# Mutating a nanobody against a bacterial head decoration protein

Target, the head decoration protein: MENYNPDKLLAGDYPMVTDIVTILTGQNLVRGTLLGKVTATGKYIKCDSAAVDGSQSPQAILSEACDASAADKQAVVFLSGAFNQGAVTFGGADTAATHRSALRDLNIYLKSAV

Starting nanobody binder, numbered sequentially rather than by an antibody scheme: QVQLQESGGGLVQAGGSLRLSCAASGRTSDIDVMGWFRQAPGKEREFVATIIWSGGSTYYTDSVKGRFTISRDNAKNTVYLQMNSLKPDDTAVYYCAAFTPNGYYPYRTEDAAYWGQGTQVTVSS

Co-folded model of the target and the binder:
Amino acid sequence: MENYNPDKLLAGDYPMVTDIVTILTGQNLVRGTLLGKVTATGKYIKCDSAAVDGSQSPQAILSEACDASAADKQAVVFLSGAFNQGAVTFGGADTAATHRSALRDLNIYLKSAV
Amino acid sequence: QVQLQESGGGLVQAGGSLRLSCAASGRTSDIDVMGWFRQAPGKEREFVATIIWSGGSTYYTDSVKGRFTISRDNAKNTVYLQMNSLKPDDTAVYYCAAFTPNGYYPYRTEDAAYWGQGTQVTVSS
Repeated sequence: MENYNPDKLLAGDYPMVTDIVTILTGQNLVRGTLLGKVTATGKYIKCDSAAVDGSQSPQAILSEACDASAADKQAVVFLSGAFNQGAVTFGGADTAATHRSALRDLNIYLKSAV
Repeated sequence: QVQLQESGGGLVQAGGSLRLSCAASGRTSDIDVMGWFRQAPGKEREFVATIIWSGGSTYYTDSVKGRFTISRDNAKNTVYLQMNSLKPDDTAVYYCAAFTPNGYYPYRTEDAAYWGQGTQVTVSS
């Protein structure tokens, strides 16, 4: 299978589950951003393993770019599926290896060769 | 203002246990997250465990999972760290920290609003 295509995020035909979540004000996020949830607010931000507010635990992948820099925004997220790890955006110094096991437990599968 | 006072540190043999306490006083109603951080000589202060005020969710750094347990006594505004199966690598000054809303997420170590004075934990081999 040729691994180059315009939509690098999706990796194969694994069924995807989606939901609508609130992206917290102050975030300006691209398609494929790995998201965690701030426990106190229930709102989503870029996942960073160095966080201590609950958002260090990955929950979803952002389906389309979302500019919440000025206000909270609703966004569609993937709760499951197979994704090209090179197209996923991680926070801080995180990599696919940082989150692979936790994501697998959520039925989110990071693939290295698409 | 919030004041944090740690206690419970000391010298313990490897494999032993200690329980740290952190009593919070003052305007504690604004606290979002409390937790424990540690600093070994010559190293940066590192996250150990946190407890989220709403719902009581807990988070741990990988090196302490299964050995350390963070908990809170709601009536006393006190957070505890039960440390079991201690190793020499756990030797450090342990700091209690509190996080209050500041309009910015995520919270990282440098975003703590209040710190205690620290309590020394020394694990002998």

All structures and binding outcomes here are computed predictions, not measurements.

## Around target V52

Q: Binder T50, in CDR2, rests against target V52. Is the T50I variant predicted to bind more tightly than the starting design?

A: No, predicted binding is essentially unchanged. I50 still contacts V52, and binder Y107 now does too, but the extra nonpolar surface seems to add little. The starting sequence remains the working design, the one each new design is built from and compared with.

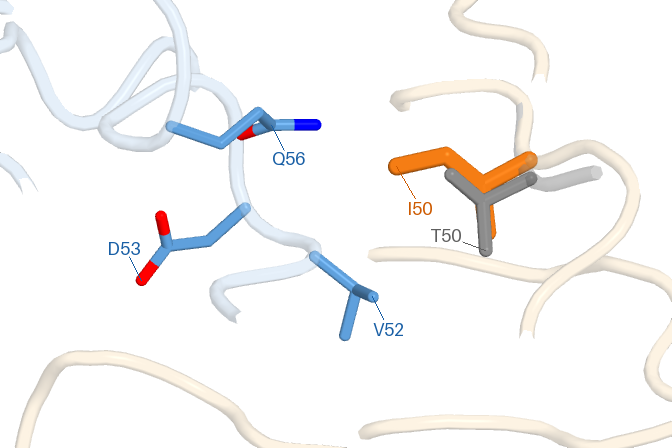
T50I near target V52, D53 and Q56, with the old side chain gray, the new one orange and target residues blue. Here and below, any dashes link polar atoms that lie close in one sampled model; a bond that most other predictions lack is treated as absent in the text.

Q: Binder V33, in CDR1, only grazes target V52. Does V33D give the target a stronger predicted partner?

A: No, a much weaker one, and the mutation is dropped. No reliable binding arrangement emerges. A carboxylate is probably costly beside the nonpolar V52 and close to the acidic target D53.

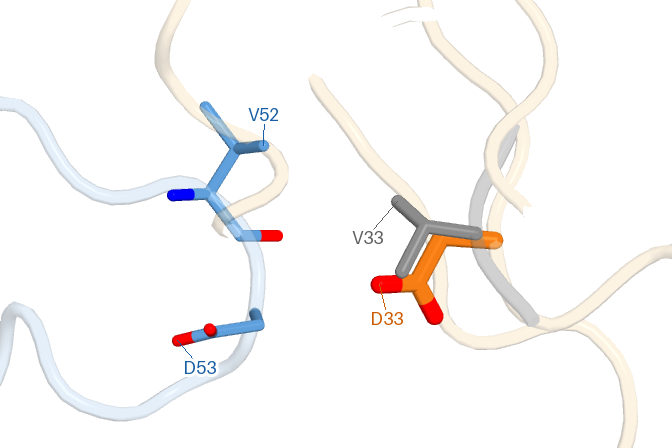
V33D, overlaid on the earlier pose, near target V52 and D53.

Q: Binder F99, in CDR3, lies against target V52. Is predicted binding preserved in the F99I variant?

A: No, it is greatly reduced, so F99 stays. The complex cannot be modelled with confidence. Isoleucine is also hydrophobic, which suggests that the reach or flat face of the ring matters.

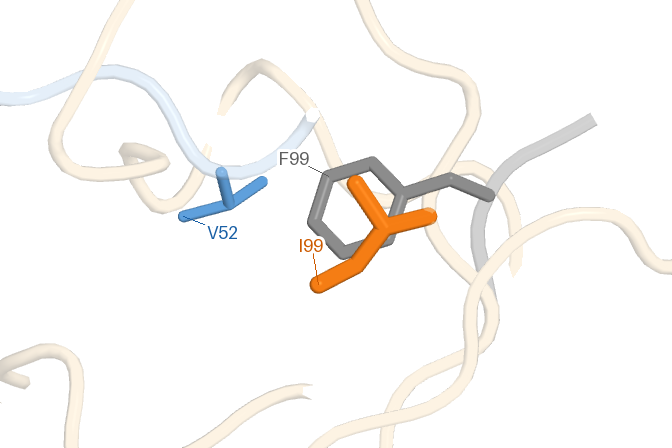
F99I, overlaid on the earlier pose, beside target V52.

Q: If F99V, at that same contact with target V52, were the only difference from the working design, would predicted binding remain the same?

A: No, it would fall sharply, and F99 is again retained. The binder's placement becomes uncertain. Both short, branched replacements probably leave a gap where the ring meets V52.

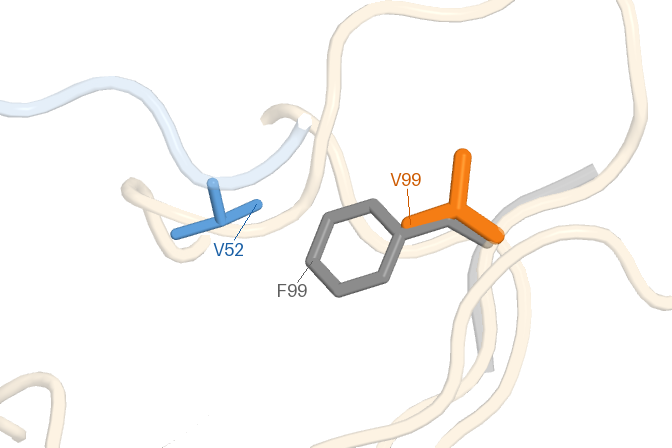
F99V, overlaid on the earlier pose, beside target V52.

## CDR3 residues 105–107 and CDR2 residue 59

Q: Binder P106, in CDR3, nestles against target I45 and A51. Would P106A help or hurt the predicted interaction?

A: Hurt, and badly, so proline stays. No convincing complex is predicted. Proline restricts the backbone while offering a compact nonpolar surface, and it may both shape the loop and fit this patch closely.

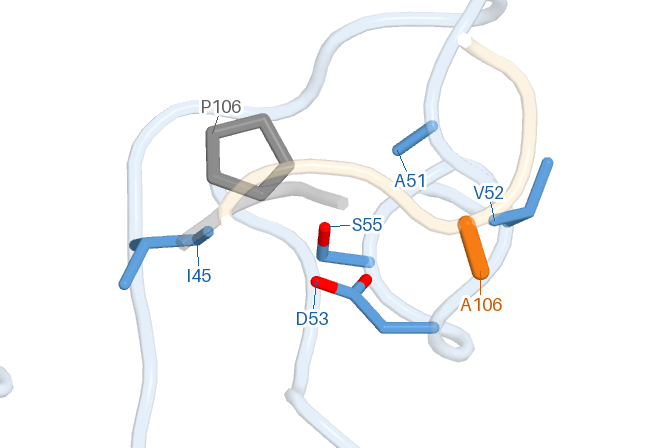
P106A, overlaid on the earlier pose, near target I45, A51 and V52.

Q: Binder Y107 makes a backbone-to-backbone hydrogen bond with target V52, and both rests on target D53 and forms a backbone hydrogen bond to it. Is Y107H predicted to bind more tightly than the working design?

A: No, predicted binding is far weaker, and the design is set aside. Its orientation on the target is unresolved. Histidine could make the same backbone bonds, so the trouble may be its small, polar ring packing poorly here.

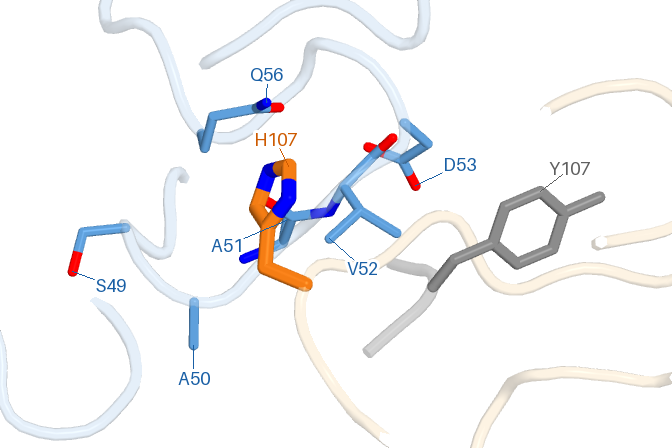
Y107H, overlaid on the earlier pose, near target A51, V52 and D53.

Q: Binder Y59, in CDR2, lies across target G54 and Q56. Does Y59H give the target a stronger predicted partner?

A: No, a far weaker one, so Y59 stays. There is no dependable model of the complex. Glycine leaves the target backbone exposed, and tyrosine may cover that surface better than the smaller histidine.

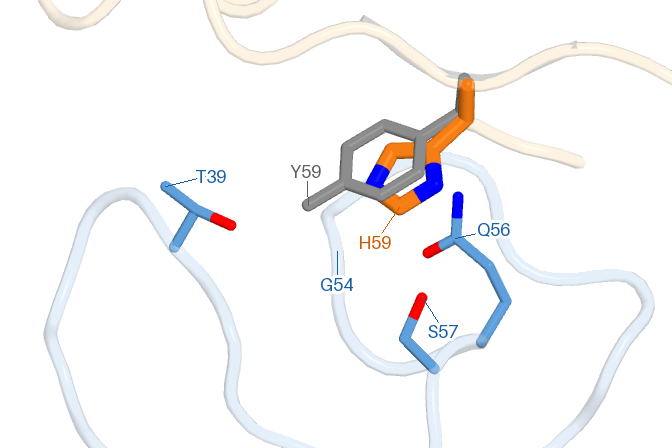
Y59H, overlaid on the earlier pose, near target G54 and Q56.

Q: Binder Y107 holds target V52 and D53 through its backbone and also leans on D53. Is predicted binding preserved in Y107R?

A: No, it is heavily reduced, and arginine is not adopted. The binder finds no clear placement. A positive charge might seem suited to D53, but this position probably favors nonpolar packing over charge pairing.

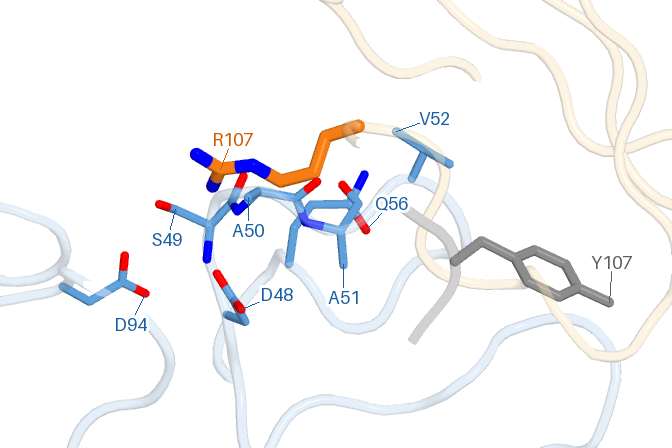
Y107R, overlaid on the earlier pose, near target D48, A51 and V52.

Q: Binder Y105, in CDR3, contacts target L24, V38 and D53. If Y105R were the only difference from the working design, would predicted binding remain the same?

A: No, it would drop steeply, so Y105 stays. The modelled arrangement is too uncertain to yield contacts. A flexible, charged side chain is probably a poor match for L24 and V38, even with D53 nearby.

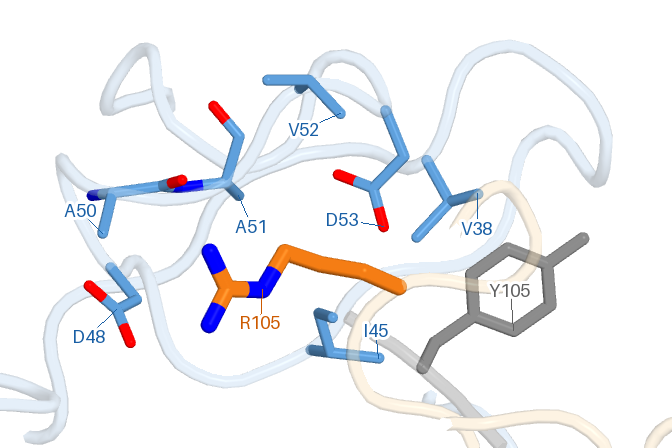
Y105R near target V38, I45 and D53.

Q: Would Y107E, at the binder's backbone link to target V52 and D53, help or hurt the predicted interaction?

A: Hurt, severely, and the working design is unchanged. No trustworthy complex results. Repulsion from D53 may contribute, but histidine and arginine also fare poorly, so polarity is the likelier common problem.

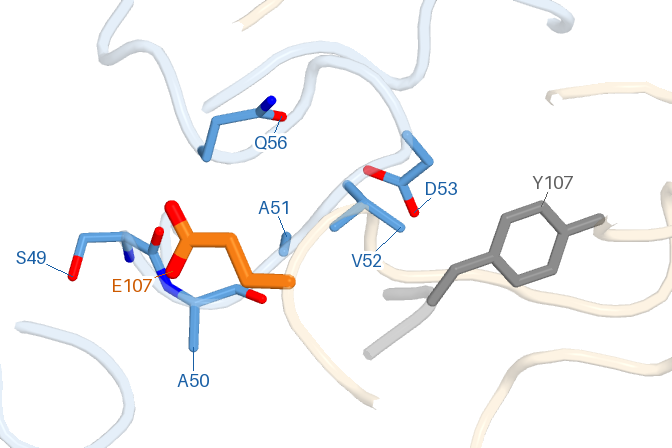
Y107E, overlaid on the earlier pose, near target A51, V52 and D53.

## The target's loops at 39–41 and 52–57

Q: Binder D32, in CDR1, makes only glancing contact with target A40. Is D32E predicted to bind more tightly than the working design?

A: Yes, it is predicted to bind more tightly, and it becomes the working design. E32 now settles against A40. The charge is the same, so the extra methylene probably supplies the reach that contact needs.

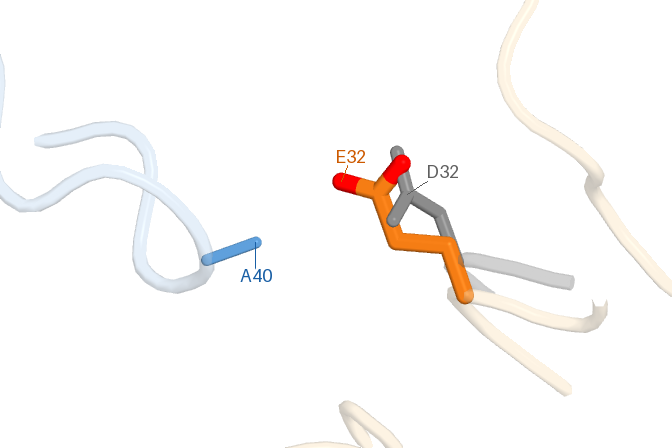
D32E beside target A40.

Q: In the new working design, binder Y59 hydrogen-bonds to target T39 as well as covering G54 and Q56. Does Y59W give the target a stronger predicted partner?

A: No, a weaker one, so tyrosine is kept. W59 still covers G54 and Q56 and gains a hydrogen bond to target S57. However, the T39 bond is lost, as is one from binder T50 to the backbone of target V52. The bulkier ring may nudge CDR2 out of position.

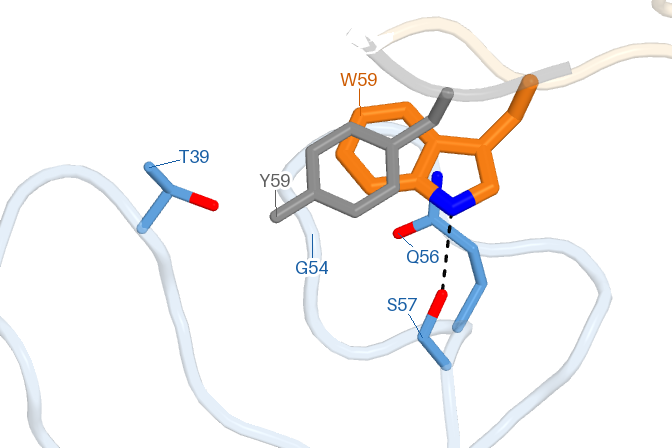
Y59W near target T39, G54, Q56 and S57.

Q: Binder Y105 now touches target L24, V38, T41 and D53. Is predicted binding preserved in Y105F?

A: No, it is much reduced, and Y105 stays. The complex can no longer be placed reliably. Only the hydroxyl is removed, which suggests that it matters, but Y105 shows no hydrogen bond to the target and the contacts do not explain so large a loss.

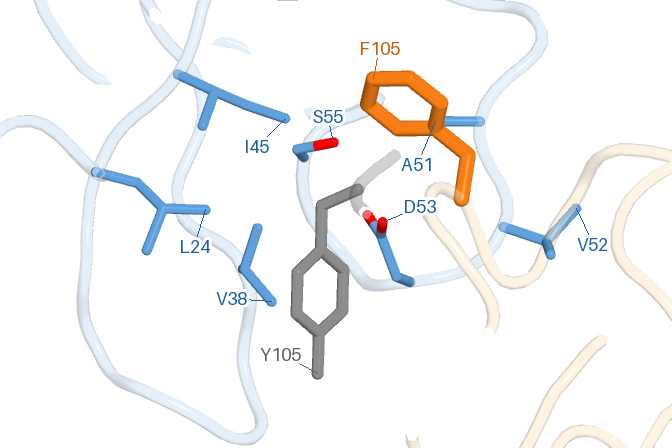
Y105F, overlaid on the earlier pose, near target L24, V38 and D53.

Q: Binder Y59 bonds to target T39 and rests on G54 and Q56. If Y59D were the only difference from the working design, would predicted binding remain the same?

A: No, it would decrease greatly, and the mutation is discarded. No binding geometry stands out. Aspartate is short and charged and probably cannot cover this surface. Together with histidine and tryptophan, it points to a need for tyrosine's particular size and shape.

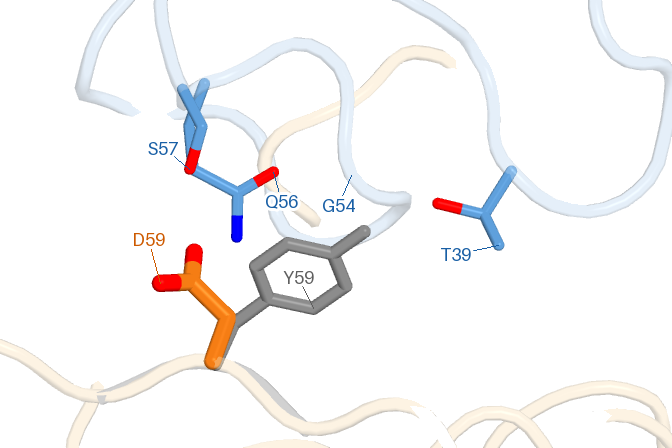
Y59D, overlaid on the earlier pose, near target T39, G54 and Q56.

## Binder CDR3 and CDR1

Q: Binder Y107 still forms its backbone bonds to target V52 and D53 and rests on D53. Would Y107L help or hurt the predicted interaction?

A: Help, and L107 joins E32 in the working design. Leucine keeps all of those interactions, although target V52 loses its contact with binder framework residue F47 and its hydrogen bond from binder T50. The contacts alone do not explain the gain. A compact, nonpolar side chain may seat the backbone well, which would fit the poor results with histidine, arginine and glutamate, though those were tried without E32.

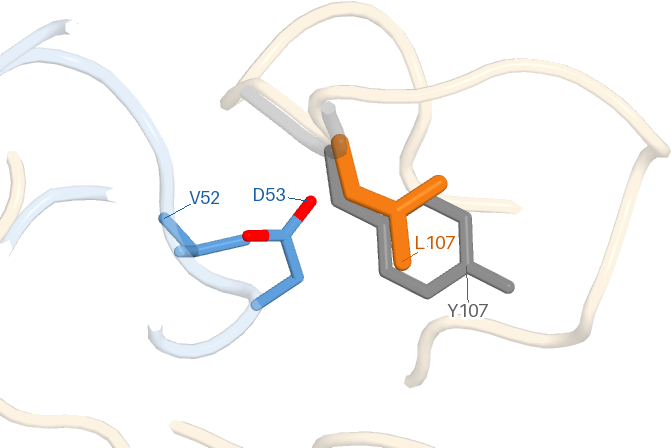
Y107L beside target V52 and D53.

Q: Binder E32 rests on target A40. With L107 in place, is the reversion E32D predicted to bind more tightly than the working design?

A: No, predicted binding is far weaker, so E32 stays. D32 has no consistent contact with the target, and binder T50 loses its packing against target V52. Glutamate's length appears to matter with either tyrosine or leucine at 107.

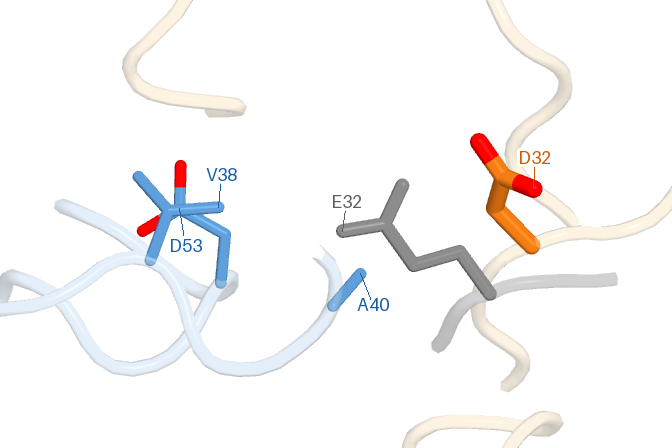
E32D near target V38, A40 and D53.

Q: Binder Y105 sits against target L24, V38 and D53. Does Y105S give the target a stronger predicted partner?

A: No, a much weaker one, and tyrosine remains. The predicted arrangement is unreliable. Serine offers a hydroxyl without a ring and phenylalanine a ring without a hydroxyl, so the site seems to need the whole tyrosine.

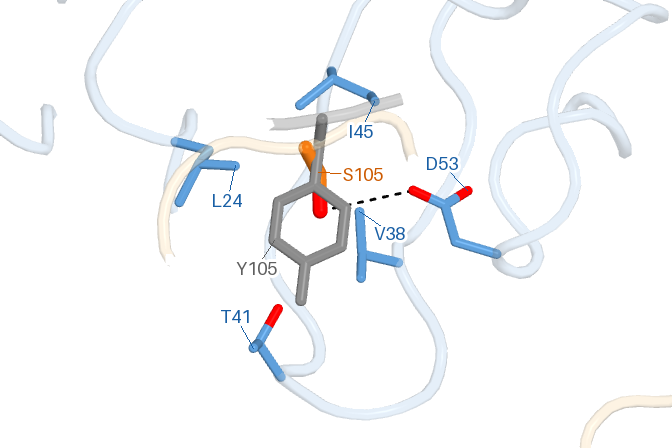
Y105S near target L24, V38 and D53.

Q: Binder P106 fits against target I45 and A51. Is predicted binding preserved in P106F?

A: No, it is sharply reduced, and P106 is kept. No well-defined complex emerges. Both a smaller and a larger nonpolar residue fare badly, which suggests that proline's shape and backbone constraint count for more than hydrophobicity.

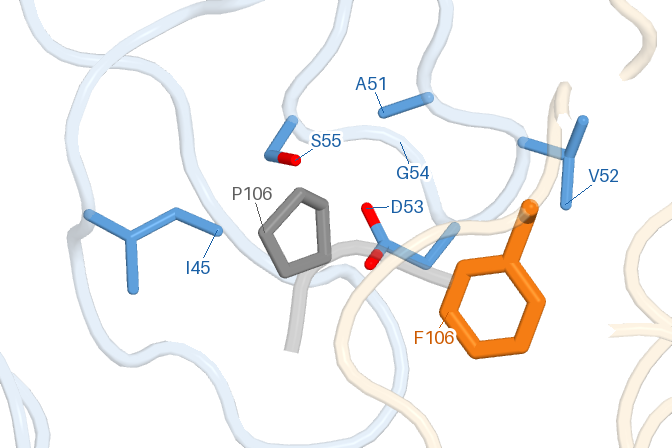
P106F, overlaid on the earlier pose, near target I45, A51 and V52.

## The whole interface

The best design carries D32E and Y107L. It is predicted to bind far better than the starting nanobody, with moderate confidence in the modelled interface.

Final binder: QVQLQESGGGLVQAGGSLRLSCAASGRTSDIEVMGWFRQAPGKEREFVATIIWSGGSTYYTDSVKGRFTISRDNAKNTVYLQMNSLKPDDTAVYYCAAFTPNGYYPLRTEDAAYWGQGTQVTVSS

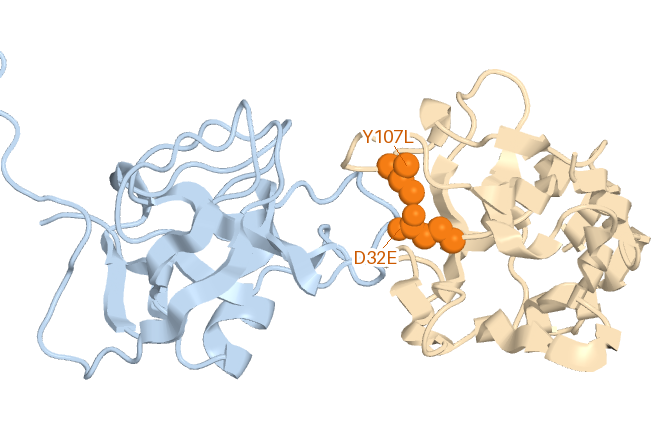
The final complex, with the target pale blue, the binder pale orange and the side chains that differ from the start as orange spheres.

The predictions favor a binder that grips the target's loop around V52 and D53. Binder 107 supplies the backbone hydrogen bonds and does best as a nonpolar leucine. F99 provides an aromatic ring against V52, while position 50 accepts threonine or isoleucine about equally.

Around that core, the predictions favor tyrosine at binder 105 against target L24 and V38, proline at 106 against I45 and A51, tyrosine at 59 over G54 and Q56, and glutamate at 32 to reach A40. Binder I52 contacts target T39 and D53, and binder R108 forms a salt bridge with target D48, but neither was mutated, so their importance is untested.

The changes to avoid, on these predictions, are shortening binder residue 32 or 99, putting aspartate at 33, placing histidine or a charged residue at 107, and replacing Y59, Y105 or P106, where no substitute tried does as well.